Interviewer: How does a nanobody grip a helical surface where small and greasy side chains lie beside charged arginines? The target is the DNA-directed RNA polymerase subunit Rpo6.

Target sequence: MWPTDRLTRFEVARIVGARALQIALGAPVLVKLKKGEKFNPIELAKREFMEGIVPITVKRPLPTGEKVVIDIKKAIKNWIKEYGSL

Starting nanobody: QVQLVESGGGLVQAGGSLRLSCTASGYSIEILGGAWYRQAPGKERELVAAIFDDGRTIYADSVKGRFTISRDNTKNTVSLQMDSLKPEDTAVYYCNAVVFYLRTGNLGLFWGQGTQVTVSS

Computed backbone of the complex, before any changes:
């Protein structure tokens, strides 16, 4: 059974990267910019990830071609416990 | 540092086609997603098309059905096929891409320097 409550380092980079592109394209940012903070889509996407704010369903392709839905909130909590940050 | 190098611009007659390419130069990198923007003189830069890591695409209404964005990670390239070109497509086209550094796991967001597309009537 594939662990749906954990993400690899590469999966996290892909999630954050995809969200950073959305932000760069003009999508609303889901965290509040700090006073004086420069607009940086990658850093904003990282903060959204760390706060558990993921605006999309994340699916993992299996070797069979099937996709499983990731329990993203649990996966982020597990990431933070194991790695602390991005 | 990664550089995005655009190519494929030029002068073309209305109804013609061009293919723009945006290639990421760098060591051990992968393009996770990218976009093409354009800016005509006196106008604000506008999104033309984007492609995400999962292959999903979006297009500006003005180019739907005429333009196709694609990605080739074996060449670290994002391309824009532009068919049925109109004079209003005349602009400088810019590539914007998210790059993944395979050795470090870091991300970068980069812009190309732009390539001119001119469509004559």
């Amino acid at each position: 059974m594939w662990p749906t409550d954990r993400l690899t380092r590469f999966e996290v980079a892909r999630i954050v990267g995809a969200r950073a592109l959305q932000i760069a394209l003009g999508a609303p940012v889901l965290v509040k910019l700090k006073k004086g903070e420069k607009f940086n889509p990658i850093e904003l996407a990282k903060r959204e990830f760390m706060e558990g704010i993921v605006p999309i369903t994340v699916k993992r392709p299996l070797p069979t071609g099937e996709k499983v839905v990731i329990d993203i909130k649990k996966a982020i909590k597990n990431w933070i416990k194991e790695y602390g940050s991005l | 540092q990664v550089q995005l190098v655009e190519s494929g611009g030029g002068l073309v007659q209305a109804g013609g086609s061009l293919r723009l390419s945006c290639t990421a130069s760098g060591y051990s990198i992968e393009i996770l997603g990218g976009a093409w923007y354009r800016q005509a003189p006196g106008k604000e830069r506008e999104l033309v098309a984007a492609i995400f890591d999962d292959g999903r695409t979006i297009y500006a209404d003005s180019v739907k059905g005429r333009f196709t964005i694609s990605r080739d990670n074996t060449k670290n390239t994002v391309s824009l096929q532009m068919d049925s070109l109109k004079p209003e497509d005349t602009a400088v086209y810019y590539c914007n891409a998210v790059v993944f550094y395979l050795r470090t796991g870091n991300l970068g967001l980069f812009w190309g320097q732009g390539t001119q597309v001119t469509v004559s009537s």

Designer: It has to fit the nonpolar surface while accommodating the charges. Every structure and binding outcome here is a computer prediction, not a measurement. Numbering is sequential along each chain, with no antibody scheme. Substitutions are always in the binder, and the template is the best design so far.

Interviewer: D53 in CDR2 forms a salt bridge with target R14, and G105 in CDR3 grazes target R9 and A13. Do D53S and G105F together weaken the interaction?

Designer: Yes, the predicted interaction weakens sharply, and the variant has no reliable placement. Losing the charge pair could be responsible, as could adding a ring where there was no side chain.

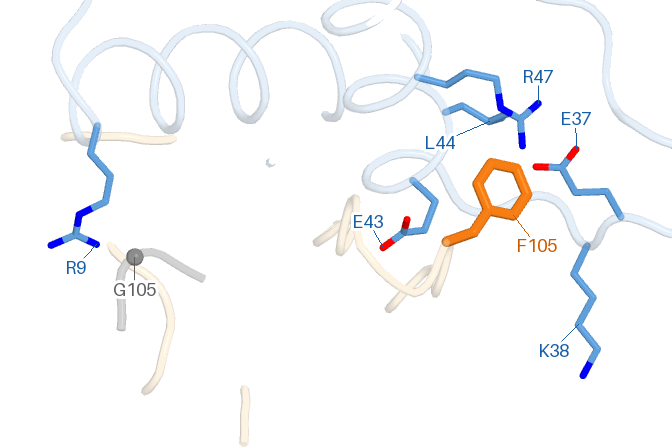
G105F overlaid on the earlier pose near target R9, E43 and R47, with the old residue gray, the new orange and the target blue. Only one of the repeated predictions is pictured each time, with dashes for its possible hydrogen bonds; the text counts only contacts that most of the models share.

Interviewer: L32 in CDR1 rests against target R14. Does L32Y raise, lower or preserve binding?

Designer: It lowers predicted binding greatly, leaving the pose uncertain. Leucine may fit along the arginine's hydrocarbon stem in a way a rigid ring cannot.

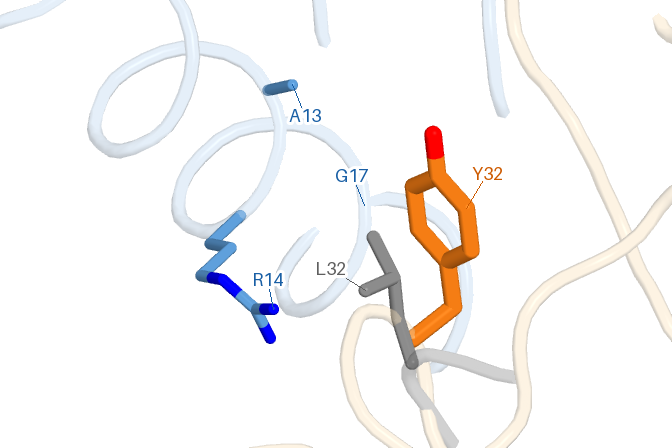
L32Y overlaid on the earlier pose, with target A13, R14 and G17.

Interviewer: G34 in CDR1 just brushes target L21. Is G34Y worth making?

Designer: Probably not; binding is predicted to fall steeply. No dependable pose emerges, and I suspect there is too little room for tyrosine.

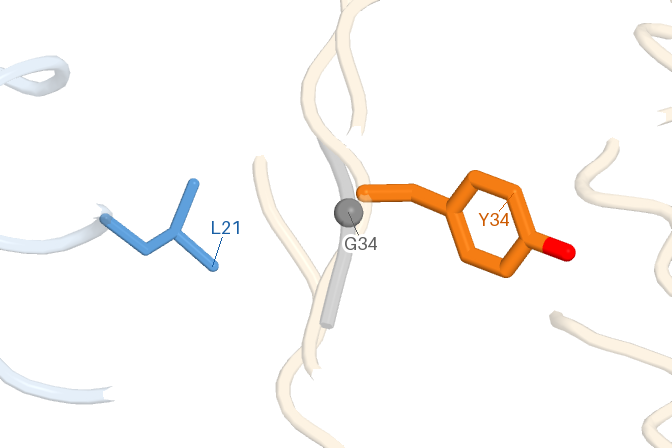
G34Y beside target L21.

Interviewer: L107 in CDR3 covers target A13, V16, G17 and I42. Can L107Y out-bind the template?

Designer: No, it falls short in the prediction, with an unsettled placement. Tyrosine may be too large for this patch.

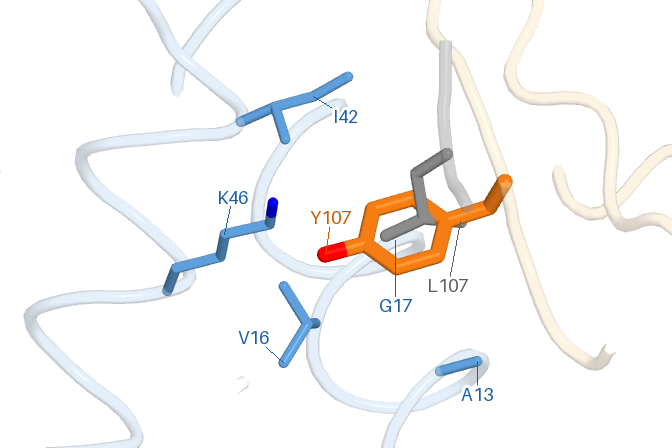
L107Y with target A13, V16, G17 and I42.

Interviewer: In CDR3, V98 contacts target G17 and L21, while the backbone of T104 hydrogen-bonds to target R9. Is V98N with T104Y beneficial, detrimental or neutral?

Designer: Strongly detrimental, as modelled, with no trustworthy pose. Asparagine would put a polar amide against nonpolar surface, though the tyrosine may share the blame.

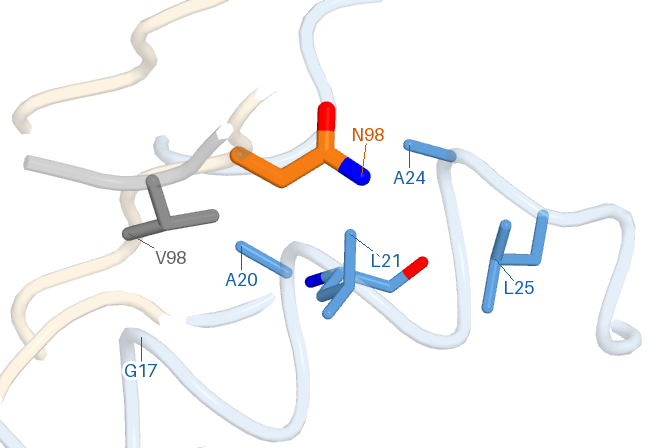
V98N overlaid on the earlier pose near target G17, A20 and L21.

Interviewer: How does binding shift if that valine, over target G17 and L21, changes alone, as V98P?

Designer: Predicted binding shifts far downward, and the pose is again unclear. Proline is nonpolar, but it restricts the backbone and lacks an amide hydrogen, so it may distort the base of CDR3.

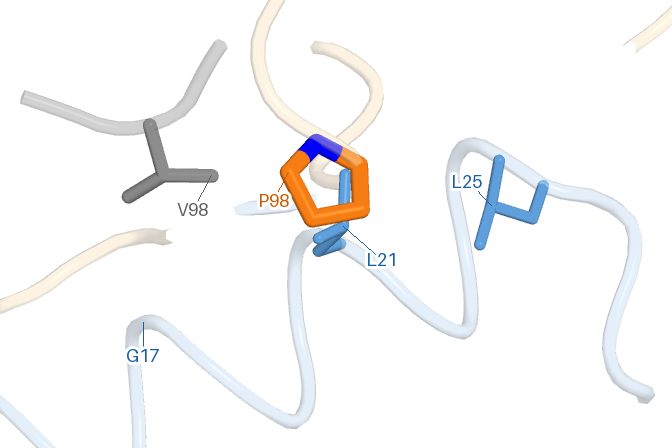
V98P overlaid on the earlier pose, with target G17, L21 and L25.

Interviewer: G33 in CDR1 lightly touches target L21, as G105 does target R9 and A13. Do G33I and G105E weaken the interaction?

Designer: Yes, severely in the prediction, and no convincing complex forms. Either glycine might provide clearance or a backbone shape the loop needs.

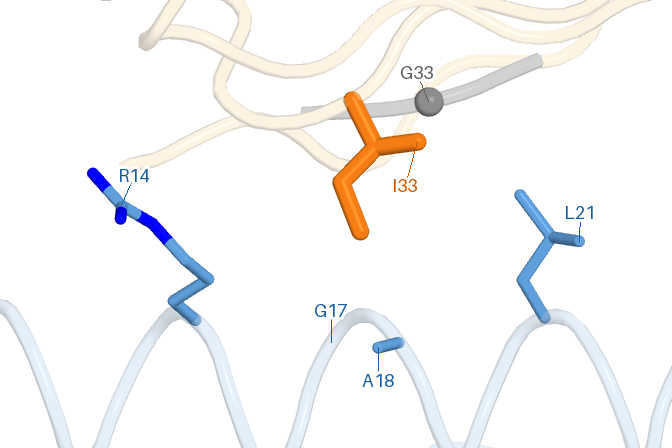
G33I with target R14, G17, A18 and L21.

Interviewer: I58 in CDR2 skims target L25, and L107 covers the patch around target V16 and I42. Does I58T with L107S raise, lower or preserve binding?

Designer: Predicted binding is roughly preserved. T58 has no lasting contact, while S107 hydrogen-bonds to the backbone of target A13. Binder L32 gains target G17, and binder F52 loses target L21. The hydrogen bond may offset lost packing, but a tie leaves the template unchanged.

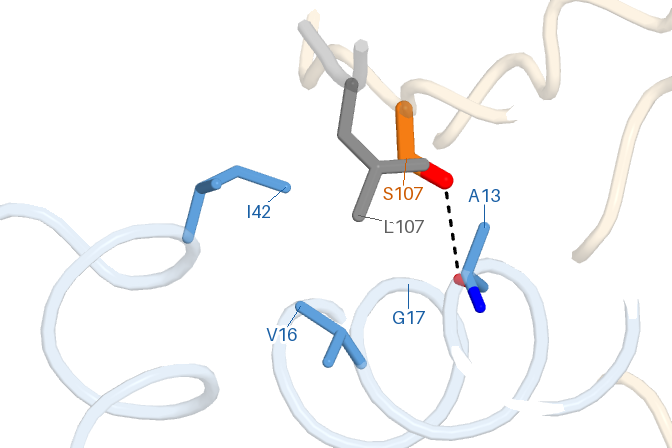
L107S with target A13, V16, G17 and I42.

Interviewer: L109 in CDR3 lies against target P41 and I42. Is L109I worthwhile?

Designer: Probably not; a loss is predicted, and the pose becomes doubtful. Isoleucine is equally large but branches nearer the backbone, which suggests that shape matters here.

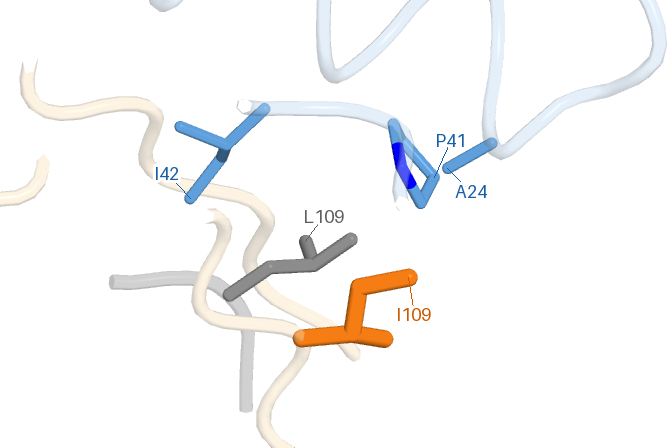
L109I overlaid on the earlier pose, with target A24, P41 and I42.

Interviewer: F100 in CDR3 presses against target F10 and A13. Can F100V out-bind the template?

Designer: Yes, it is predicted to, and it becomes the template. V100 retains only a faint touch on target A13, so contacts don't explain the gain. Perhaps the smaller side chain lets the loop settle more comfortably.

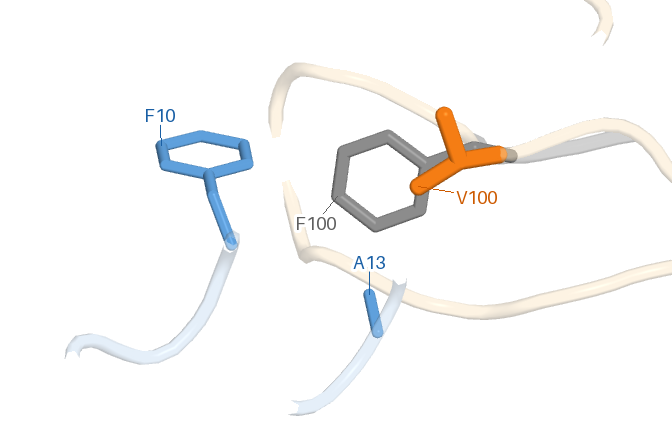
F100V with target F10 and A13.

Interviewer: E30 in CDR1 forms a salt bridge with target R14, and N106 in CDR3 has no persistent contact. Which label fits E30I with N106K: beneficial, detrimental or neutral?

Designer: Beneficial, by prediction, and both join V100 in the template. I30 gives up the salt bridge and brushes target F10, while K106 makes no stable contact. A nonpolar neighbor may suit F10, but neither substitution can be credited separately.

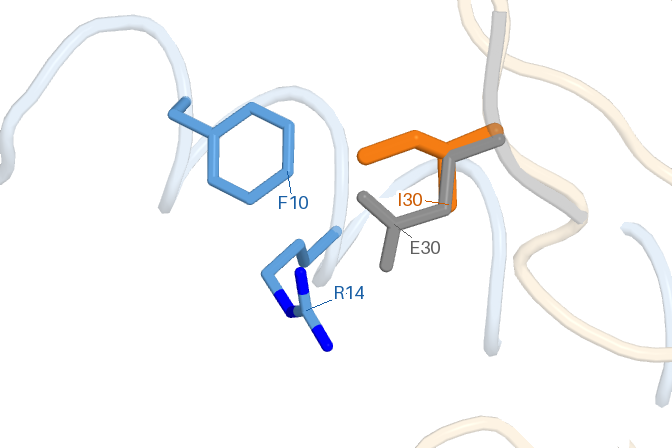
E30I with target F10 and R14.

Interviewer: L32 leans on target R14, and F52 in CDR2 spans target L21, Q22 and L25. How does binding shift with L32E and F52Y?

Designer: It shifts sharply downward in the model, with no clear pose. Although glutamate could pair with arginine, both substitutions add polar groups that may be costly to bury.

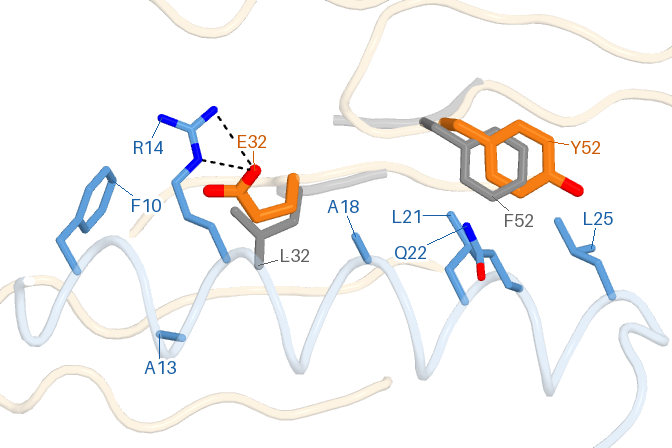
F52Y and L32E with target R14, L21, Q22 and L25.

Interviewer: Take L32 against target R14 again, and G34 beside target L21. Do L32F and G34D weaken the interaction?

Designer: Yes, the predicted loss is large and the placement unreliable. A ring at 32 may fit badly, as with tyrosine, and aspartate would bring charge next to a leucine.

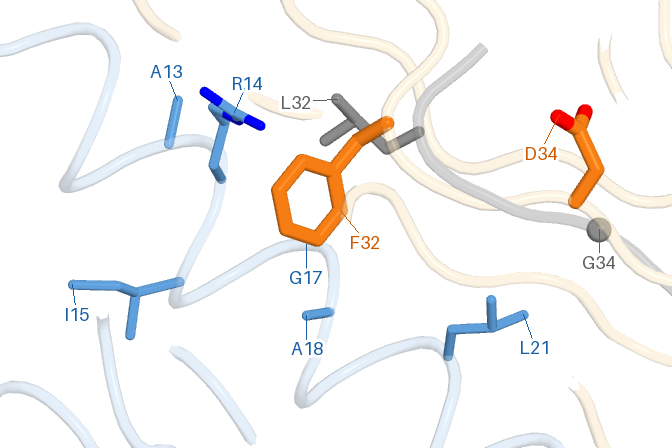
L32F and G34D with target R14, G17, A18 and L21.

Interviewer: Does G34L, at that glycine bordering target L21, raise, lower or preserve binding?

Designer: It lowers predicted binding. Leucine reaches target L21 only marginally, just as glycine does. With aromatic, acidic and aliphatic replacements all in poorer variants, I infer that this position favors having no side chain.

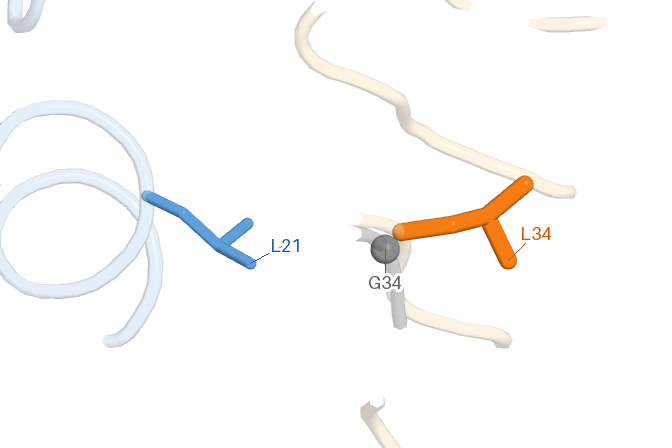
G34L beside target L21.

Interviewer: In CDR3, G108 grazes target I42, and L109 meets target P41 and I42. Is G108Y with L109G worth it?

Designer: Probably not; binding is expected to drop heavily, and the pose is unresolved. Moving the bulk back a position may uncover the patch L109 fills, or strain the loop.

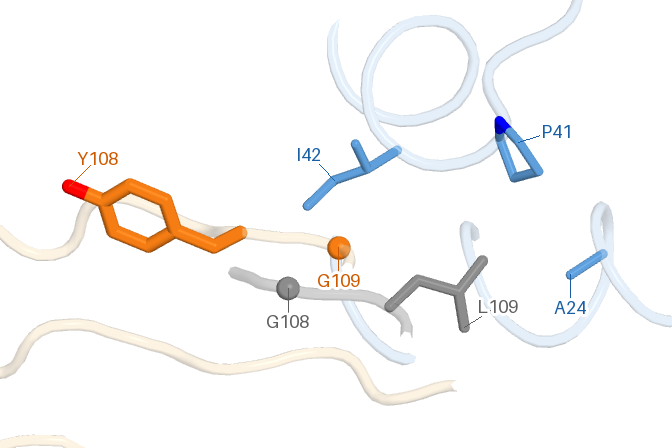
L109G and G108Y with target A24, P41 and I42.

Interviewer: Can L32V, shortening the leucine that contacts target R14, out-bind the template?

Designer: No, it is predicted to fall short. V32 sits against target G17 and A18 instead of R14. Binder I30 and V100 also settle onto target F10 and A13, respectively, but those additions apparently don't compensate. Leucine's particular reach and shape seem to matter.

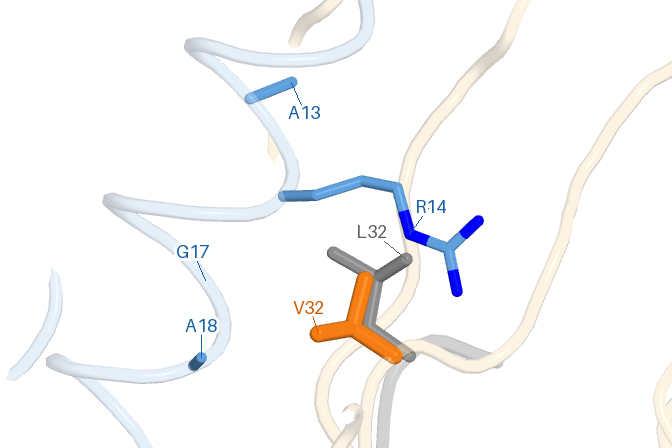
L32V with target A13, R14, G17 and A18.

Interviewer: F52 stretches across target L21, Q22 and L25. Is F52L beneficial, detrimental or neutral?

Designer: Beneficial in the prediction, so it enters the template. L52 keeps only target L21, but binder I30 now nestles against target F10, L32 adds target G17, and D53 adds target A18. Removing the ring may let the neighboring loops seat closer.

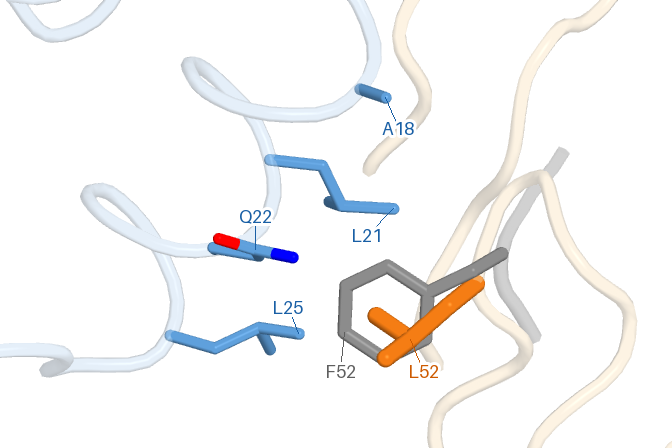
F52L with target A18, L21, Q22 and L25.

Interviewer: Which design is best overall?

Designer: The one carrying E30I, F52L, F100V and N106K. Its predicted binding is far better than the starting design's, though the modelled interface is only moderately certain.

Final sequence: QVQLVESGGGLVQAGGSLRLSCTASGYSIIILGGAWYRQAPGKERELVAAILDDGRTIYADSVKGRFTISRDNTKNTVSLQMDSLKPEDTAVYYCNAVVVYLRTGKLGLFWGQGTQVTVSS

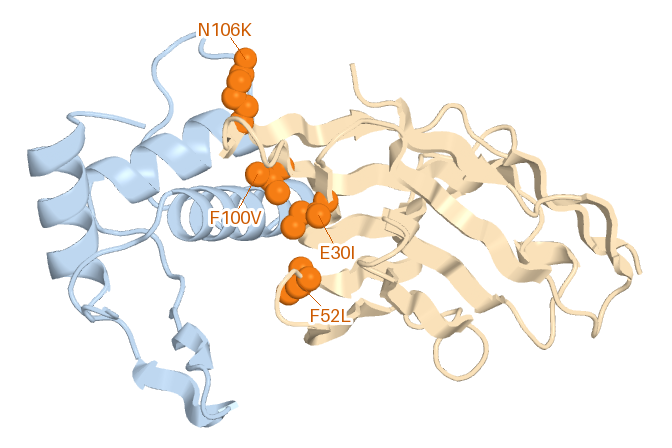
The final complex, with the target pale blue, the binder pale orange and side chains that differ from the start as orange spheres.

Interviewer: What does this target want from a binder?

Designer: The predictions favor modest aliphatic side chains along its helices. Binder I30 and L102 meet target F10, L32 lies against target R14 and G17, and V98 and L52 meet target L21. Framework L47 and CDR2 A50 cover target L25, while L107 and L109 cover the region around target V16, P41 and I42. Binder D53 keeps a salt bridge to target R14, whereas the one from position 30 appears dispensable.

They also favor leucine specifically at 32 and 109, glycine at 34, and valine at 100 and leucine at 52 over phenylalanine. Position 107 can take serine, at least alongside I58T. The things to avoid are added aromatic bulk, proline at 98 and, on the weaker evidence of paired substitutions, replacing the other interface glycines or putting polar groups at 32, 52 or 98.